Engineer: The binder covers a surface of helices and connecting loops on a DUF3795 domain-containing protein.

The target sequence is MSTLHAQDHTPDKRLAAVCGLFCPACTLYIATQEDPQRLKRLAERFQLSEEEMRCDGCRAEKRGPYCQTCKMIVCATEKGLDFCGECDEYPCEELKSFQAAAPHRKELWNAQARIKEVGYAQWFQEMYAEYTCPQCQTLNSAYDLVCRNCGQDPSCRYVSRHKPAIMQHLDKSNAMRTR

The starting minibinder is MSYEEKFVEIVKKYKKILEKRYKNKEDLYMAIFFKLVLDPDFKEFYKKKGKRAIRIEDVKDILN

Computed backbone of the complex, before any changes:
């Protein structure tokens, strides 16, 4: 079993999304880099090959299918911005709509403010602490309610802070998926 | 061809292919969305027409 945490916490702007998401905690990025069974399950679930499902990060050429048409990536690239918080129109209606649509996006405003205050590199290091398991230091996504490695509940600080909204989102999705 | 016309064309194509494989509507919508954004004809259209935000809600709107 591999862990993501200890020897490679070097800040990498490719993994700091323009919108303020932290790619190392994205379930698809985790699936691609650390959890091959998750990648296989996701690919099978949505009728894609594993290659089609893979994601190397929001700023990478190989992005997951969900991110292929992301307006924030396109907009930031066209304007020459590293982060949406640098834009004169921030927070734009597109970003507001994006942020409101899912509970793993609840901290976007705080992320942009922190990146501006301390720079992305220090923010990046802080995000590892937000998403690592307090018991085994495994990096988890916002949708891993318990640690994907050791079962610690909650899996990470982000989940602890936003658990009601995450559970409501998951229950709604599970009811739609009920079988 | 407009974005709306192109979206409807491709969404309906993948609905026919995928609809019998899913009992769960959210999974069906997501599967259609993934097929849409990876479709070679769509990718060429998207690149040439000017990029626009495309979301799973667009798929839901077309199918409802």
């Amino acid at each position: 079993m591999s862990t993501l945490h200890a020897q490679d916490h070097t800040p990498d702007k490719r993994l700091a999304a323009v919108c303020g998401l932290f790619c190392p905690a994205c379930t698809l990025y985790i699936a691609t880099q650390e959890d091959p069974q998750r990648l296989k399950r996701l690919a099978e679930r949505f009728q894609l090959s594993e290659e089609e499902m893979r994601c190397d990060g929001c700023r990478a050429e190989k992005r997951g299918p969900y991110c292929q048409t992301c307006k924030m990536i396109v907009c930031a690239t066209e304007k020459g911005l590293d982060f949406c918080g640098e834009c004169d129109e921030y927070p734009c209606e597109e970003l507001k709509s994006f942020q409101a649509a899912a509970p793993h996006r609840k901290e976007l405003w705080n992320a942009q403010a922190r990146i501006k205050e301390v720079g992305y590199a220090q923010w990046f290091q802080e995000m590892y602490a937000e998403y690592t398991c307090p018991q085994c230091q495994t990096l988890n996504s916002a949708y891993d309610l318990v640690c994907r490695n050791c079962g610690q509940d909650p899996s990470c600080r982000y989940v602890s802070r936003h658990k009601p909204a995450i559970m409501q989102h998951l229950d709604k999705s599970n009811a739609m998926r009920t079988r | 061809m407009s974005y709306e016309e192109k979206f409807v064309e491709i969404v309906k194509k993948y609905k026919k292919i995928l609809e019998k494989r899913y009992k769960n509507k959210e999974d069906l919508y997501m599967a259609i969305f993934f097929k849409l954004v990876l479709d070679p004809d769509f990718k060429e259209f998207y690149k040439k027409k000017g990029k626009r935000a495309i979301r799973i809600e667009d798929v839901k709107d077309i199918l409802n």

Analyst: Every structure and outcome here is a computational prediction, and none comes from an assay.

Engineer: The first trial makes Y46W, K51V and A53S. Binder Tyr46, in helix 3, rests on target Thr69, while Lys51 and Ala53 in the following loop touch target Val74 and Lys71. Does this help or harm binding?

Analyst: Neither, really, by prediction. The tryptophan only grazes Thr69, the valine has no steady partner, and the serine still meets Lys71. Gains elsewhere, including a salt bridge from binder Arg52 to target Glu78, may offset the lost packing.

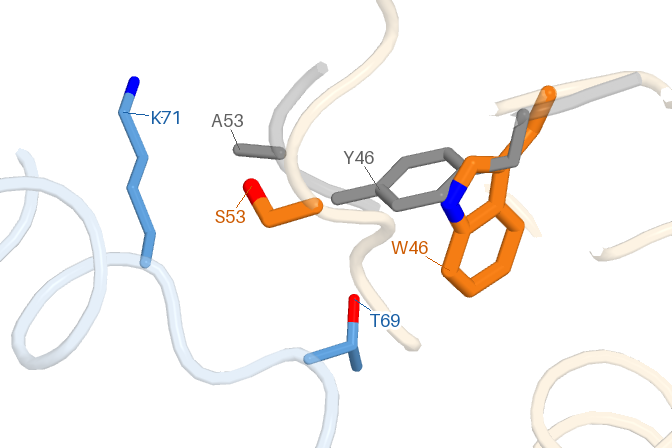
A53S and Y46W near target Thr69 and Lys71, with the old binder laid onto the new pose, old side chains gray, new ones orange and target residues blue. In every panel, a dashed line is a polar contact in that particular model; the description keeps to bonds found in a majority of the models.

Engineer: Would K23W, D27W and V37F change binding? Binder Lys23 has no steady contact. In helix 2, Asp27 pairs with target Arg45 and touches Phe46, and Val37 lies against target Pro65, Gln68 and Thr69.

Analyst: Yes, predicted binding is far weaker, with no reliable pose. Losing a salt bridge while crowding the interface with large rings is a plausible cause.

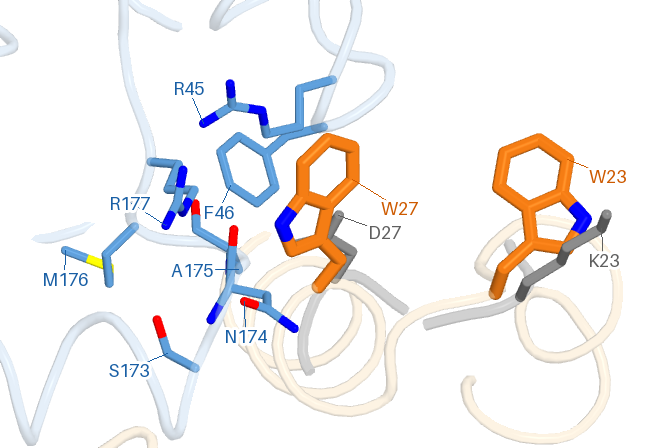
D27W and K23W, with target Arg45, Phe46 and Ser173 through Arg177.

Engineer: Is the effect of D41E, K51G and A53S positive, negative or null? Binder Asp41, in helix 3, has no steady partner; Lys51 touches target Val74, and Ala53 target Lys71.

Analyst: Null in the predictions. The serine hydrogen-bonds to target Glu94 and the Lys71 backbone, but the glycine gives up Val74, which may cancel the gain. The glutamate finds no partner.

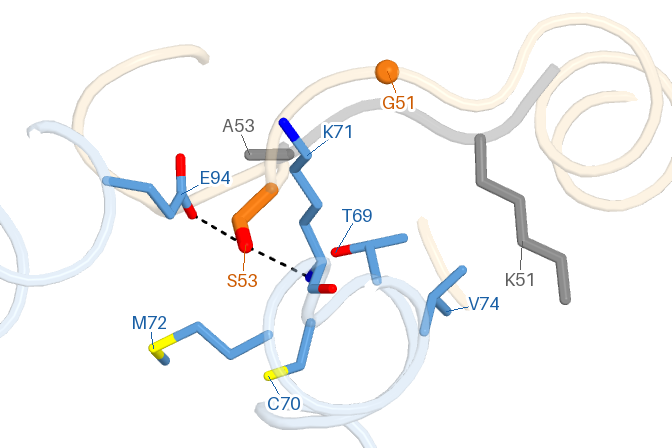
A53S and K51G near target Lys71, Val74 and Glu94.

Engineer: Assess whether V37S with I54V damages binding. Binder Val37 covers target Pro65, Gln68 and Thr69; Ile54, in the loop, packs against Thr69 and bonds to it through its own backbone.

Analyst: It does; predicted binding suffers. The serine bonds to the Pro65 backbone and keeps Gln68 but leaves Thr69, while the valine keeps only the packing. A looser hold on Thr69 may be responsible.

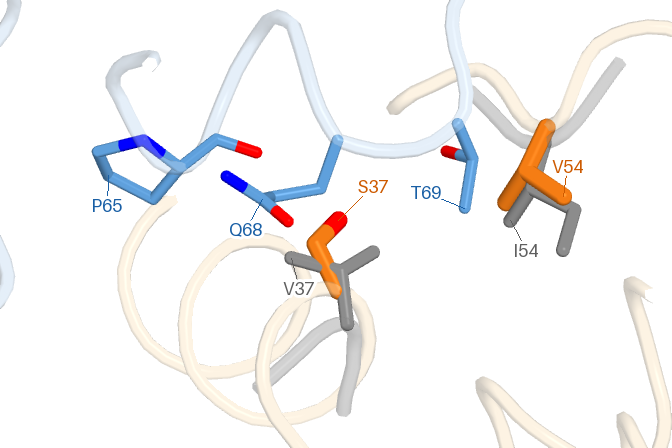
V37S and I54V beside target Pro65, Gln68 and Thr69.

Engineer: How would R21E, F33I and R55S change the interaction? Binder Arg21, in helix 1, bonds to target Gln47. Phe33, in helix 2, meets target Tyr66, and the loop's Arg55 binds target Glu94 and Ser97.

Analyst: They are expected to weaken it. The first two keep their partners, while the serine trades its predecessor's bonds for contact with target Lys71. Packing also disappears at binder Asp27, Val37 and Tyr46, so the cost may be spread out.

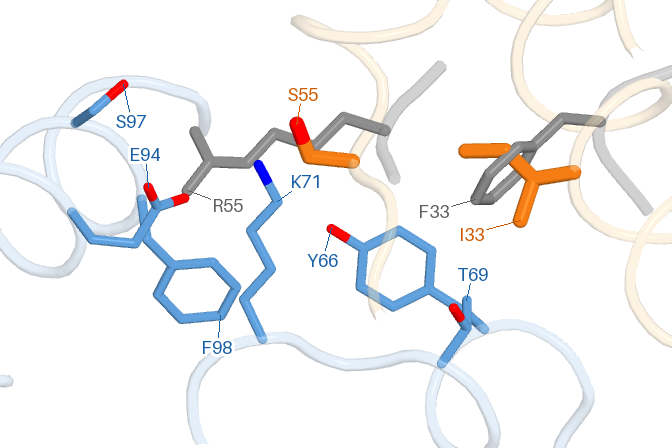
R55S and F33I, with target Tyr66, Lys71, Glu94 and Ser97.

Engineer: Tell me plainly whether V37S with I56V helps or harms. Binder Val37 sits on target Pro65, Gln68 and Thr69, and Ile56, in helix 4, just brushes target Tyr66.

Analyst: It harms predicted binding greatly. The serine holds only the Pro65 backbone, the new valine has no steady contact, and binder Ile54 loses its bond to Thr69. Again the grip on Thr69 seems to suffer.

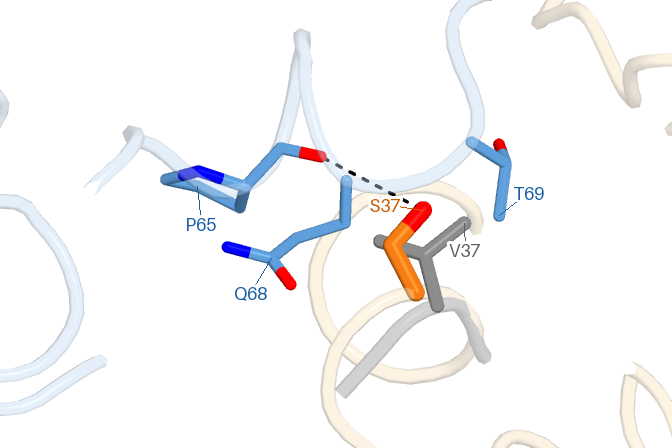
V37S beside target Pro65, Gln68 and Thr69.

Engineer: Would N24D and R55G bind any differently from the parent sequence? Both are in binder loops, Asn24 grazing target Ser173 and Arg55 bonding to target Glu94 and Ser97.

Analyst: No, essentially no differently, as modelled. The aspartate stays peripheral and the glycine only brushes target Lys71. The arginine's salt bridge appears dispensable here, so its loss probably doesn't explain the R55S trial alone.

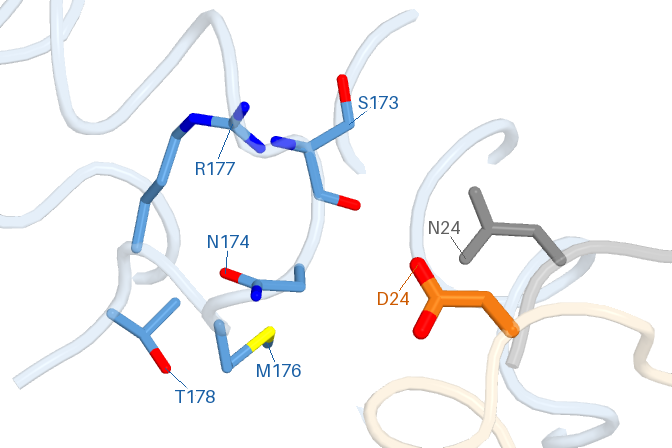
N24D near target Ser173, Asn174 and Arg177.

Engineer: Are Y22Q, A31K and K35E positive, negative or null? The binder's loop residue Tyr22 packs against target Arg45 and Gln47 and bonds to the Arg45 backbone. In helix 2, Ala31 touches target Phe46, and Lys35 meets target Leu48 and bonds to the Gln47 backbone.

Analyst: Strongly negative by prediction, with no dependable pose. A long charged lysine probably fits poorly against Phe46, and the new glutamate could repel target Glu52.

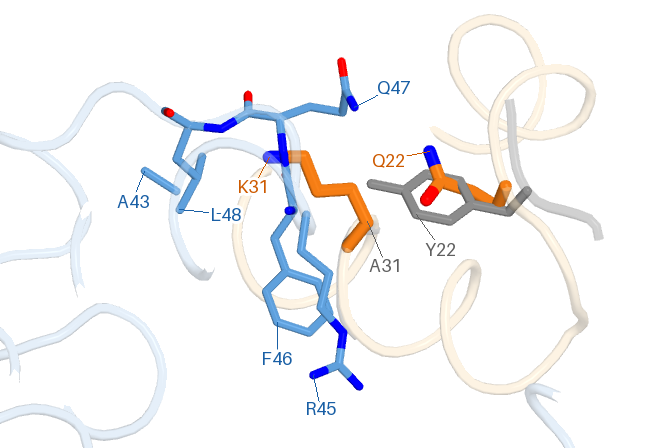
Y22Q and A31K, laid onto the earlier design's pose, near target Arg45, Phe46 and Gln47.

Engineer: Assess whether A53S with I54V damages binding. Binder Ala53 touches target Lys71, and Ile54 packs and bonds with target Thr69.

Analyst: It doesn't; predicted binding improves, and this becomes the parent sequence. The serine bonds to target Glu94 and the Lys71 backbone. The valine keeps its predecessor's contacts and adds a backbone-to-backbone bond with Thr69. Neither mutation brought a gain in its earlier combinations, so the pair may seat the loop together.

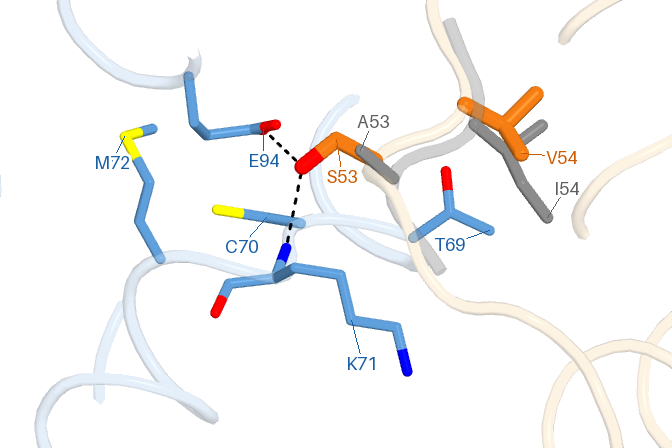
A53S and I54V with target Thr69, Lys71 and Glu94.

Engineer: How would K35R, Y46W and K49N change the interaction? Binder Lys35 holds target Leu48 and the Gln47 backbone. Tyr46 now packs against target Thr69 and Lys71 and bonds to the Thr69 backbone. Lys49, in helix 3, has no steady partner.

Analyst: The predictions suggest they wouldn't change it. The arginine adds a salt bridge to target Glu52, the tryptophan spreads over target Thr69, Cys70, Lys71 and Val74, and the asparagine stays free. Losing the tyrosine's bond and one from binder Val54 to Thr69 may balance the gains.

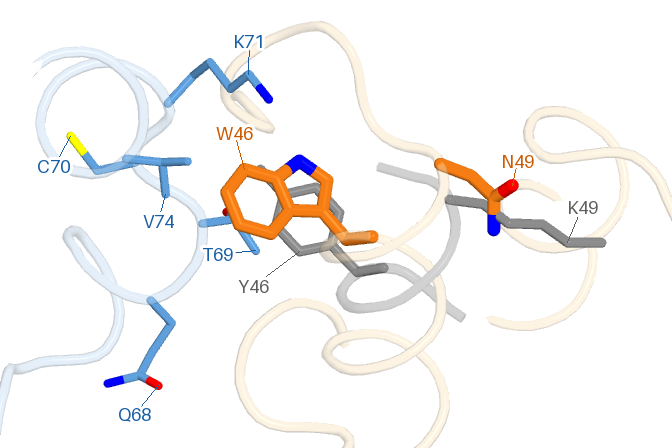
Y46W and K49N near target Thr69, Cys70, Lys71 and Val74.

Engineer: Do D27Y, F34A and V37I help or harm? Binder Asp27 pairs with target Arg45, and Val37 covers target Pro65, Gln68 and Thr69. Phe34, in helix 2, nestles among target Phe46, Leu48, Met53, Pro65 and Tyr66.

Analyst: They harm predicted binding severely, and no convincing pose emerges. Alanine would leave that hydrophobic pocket largely empty, though the other mutations may contribute.

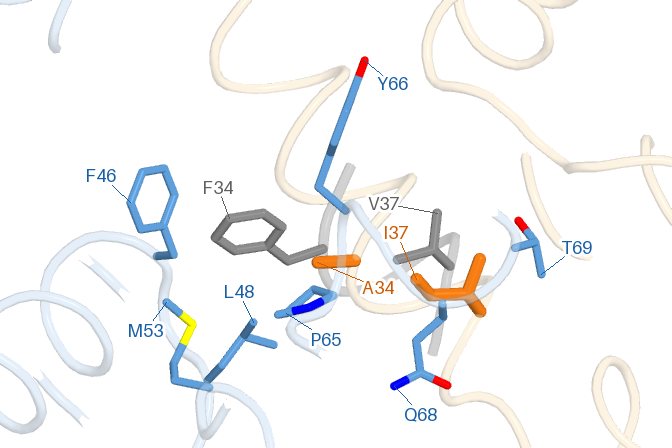
F34A and V37I with target Phe46, Leu48, Met53, Pro65, Tyr66 and Thr69.

Engineer: Would E26K, F34R and L38A alter binding? All lie in binder helix 2: Glu26 touches target Ser173, Phe34 fills that pocket, and Leu38 contacts target Leu48, Glu52, Pro65 and Gln68.

Analyst: Yes, the variant is predicted to bind far more weakly, and its placement is uncertain. Burying a charge among nonpolar groups is costly, and trimming the neighbouring leucine probably compounds it.

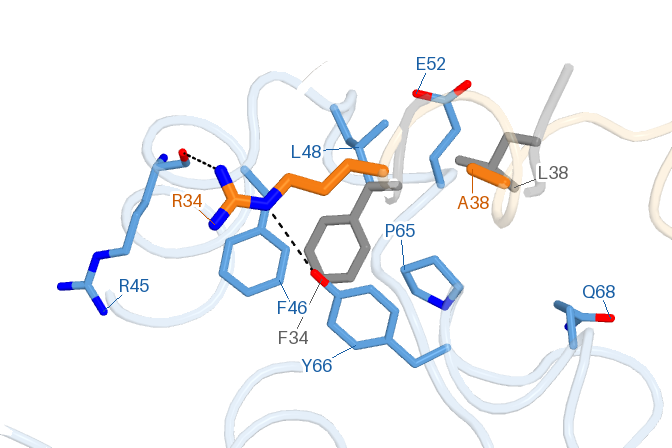
F34R and L38A with target Phe46, Leu48, Glu52, Pro65 and Tyr66.

Engineer: What sign do R21Y, E26Y and Y46E have on affinity? Binder Arg21 bonds and packs with target Gln47, Glu26 touches target Ser173, and Tyr46 holds target Thr69 and Lys71.

Analyst: Negative, and by a large predicted margin. Binder Tyr21 keeps only the packing, Tyr26 grazes Ser173, and Glu46 hardly reaches Thr69. Binder Gly50 also loses a bond to Lys71. Position 46 may need a ring, since tryptophan is tolerated there.

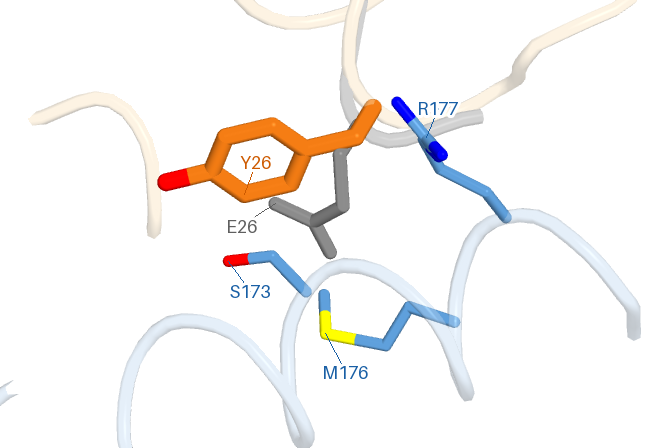
E26Y near target Ser173, Met176 and Arg177.

Engineer: Assess whether K35R with V54I damages binding. Binder Lys35 holds target Leu48 and the Gln47 backbone, while Val54 packs and bonds with target Thr69.

Analyst: It does; modelled binding suffers. The arginine pairs with target Glu52 but leaves its old partners, and the isoleucine loses the backbone-to-backbone bond. K35R appeared earlier without a net cost, which casts suspicion on the bulkier isoleucine without isolating it.

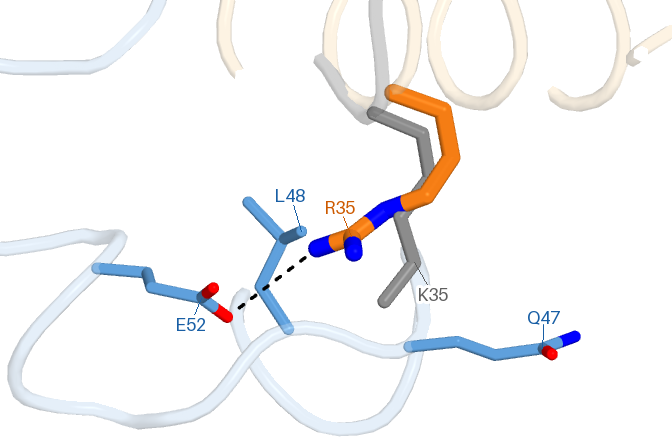
K35R near target Gln47, Leu48 and Glu52.

Engineer: How would Y22V, V37S and Y46W change the interaction? Binder Tyr22 touches target Gln47 and bonds to the Arg45 backbone. Val37 covers target Pro65, Gln68 and Thr69, and Tyr46 holds target Thr69 and Lys71.

Analyst: They are predicted to strengthen it, giving a new parent sequence. The valine keeps only Gln47, the tryptophan covers target Thr69, Cys70, Lys71 and Val74, and binder Lys35 swaps its Gln47 bond for a salt bridge with target Glu52. The serine now bonds to Thr69 instead of Pro65, perhaps explaining the contrast with earlier V37S trials. No single mutation can take the credit.

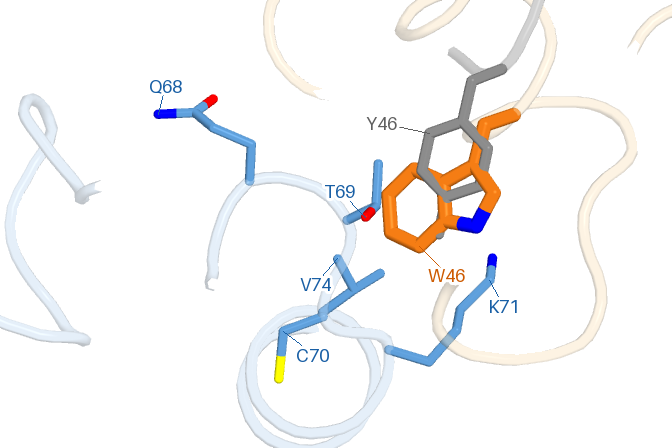
Y46W against target Thr69, Cys70, Lys71 and Val74.

Engineer: Do A31E and K51H help or harm? Binder Ala31 sits against target Phe46, and Lys51 only skims target Lys71.

Analyst: They do great harm in the predictions, leaving no trustworthy pose. Position 51 has tolerated valine and glycine, whereas both variants charged at 31 lose the pose. That spot probably needs something small and nonpolar.

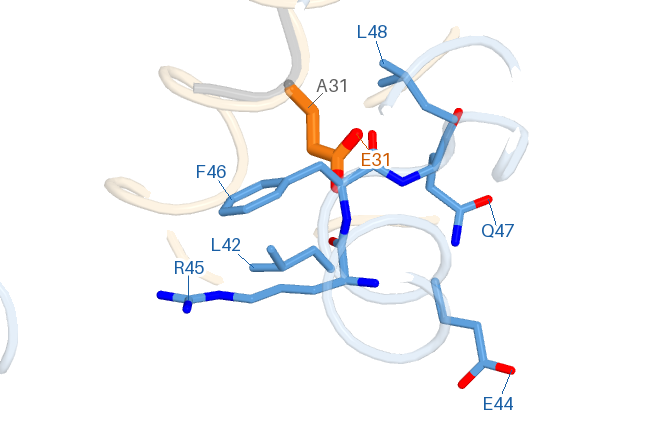
A31E, laid onto the earlier design's pose, near target Arg45, Phe46 and Gln47.

Engineer: Would L38K and S53A bind differently from the parent sequence? Binder Leu38 contacts target Leu48, Glu52, Pro65 and Gln68, and Ser53 bonds to target Lys71 and Glu94.

Analyst: Yes, far more weakly, as computed. The lysine reaches the backbone of target Arg63 but abandons Leu48. The alanine loses the serine's bonds, and binder Ser37 lets go of Thr69. Both the hydrophobic patch and the polar network probably suffer.

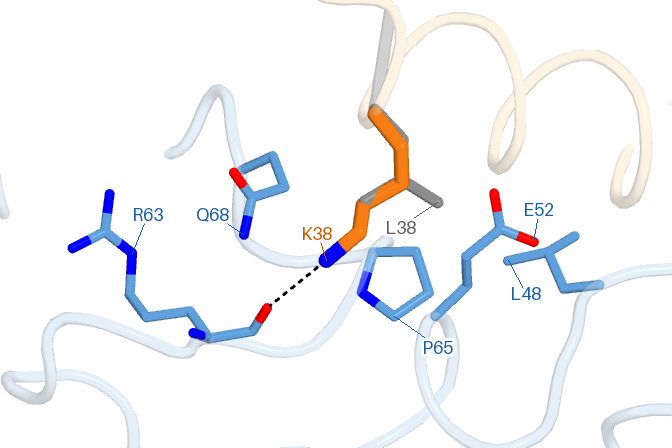
L38K with target Leu48, Glu52, Arg63, Pro65 and Gln68.

Engineer: Is L18A with R52E positive, negative or null? Binder Leu18, in helix 1, rests on target Gln47, and the loop's Arg52 grazes target Lys71 and Glu94.

Analyst: Strongly negative for predicted affinity. The alanine scarcely reaches Gln47, and the glutamate touches target Val74 but sits close to target Glu78. Repulsion there may shift the binder, whose Trp46 loses target Thr69 and Cys70.

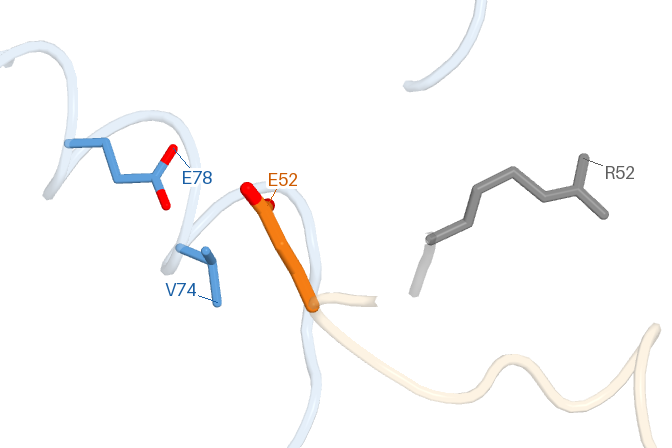
R52E near target Val74 and Glu78, with the old binder laid onto the new pose.

Engineer: Which design comes out best overall?

Analyst: The one carrying Y22V, V37S, Y46W, A53S and I54V. It is predicted to bind far better than the start, with a confidently modelled interface.

Its sequence is MSYEEKFVEIVKKYKKILEKRVKNKEDLYMAIFFKLSLDPDFKEFWKKKGKRSVRIEDVKDILN

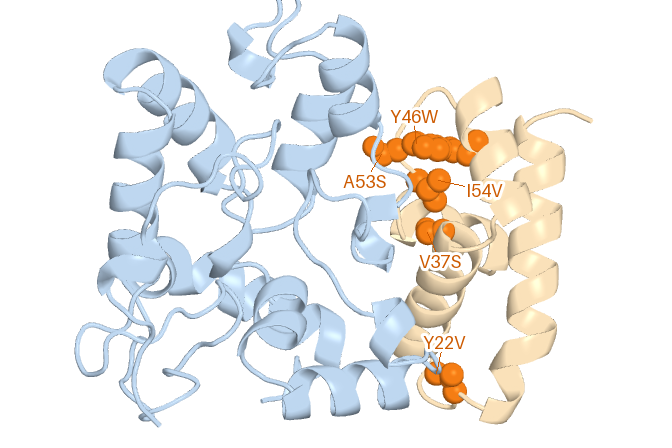
The whole final complex, with the target pale blue, the binder pale orange and side chains that differ from the start as orange spheres.

Engineer: What does this target want from a binder?

Analyst: The predictions favor a hydrophobic centre on binder helix 2: Phe34 in the pocket of target Phe46, Leu48, Met53, Pro65 and Tyr66, flanked by Leu38 and a small Ala31. At its edges, binder Asp27 and Lys35 complement target Arg45 and Glu52, and Leu18 covers target Gln47.

Around target Thr69, Lys71 and Glu94, they favor an aromatic residue at binder position 46, with Ser53 and Val54 together supplying hydrogen bonds. Binder Ser37 is favored only in the combination where it reaches Thr69.

They disfavor charges at binder positions 31, 34 and 38, shrinking 34 or 38, large rings at 27, and acids at 46 or 52. Those warnings are inferences, since every trial changes several residues at once.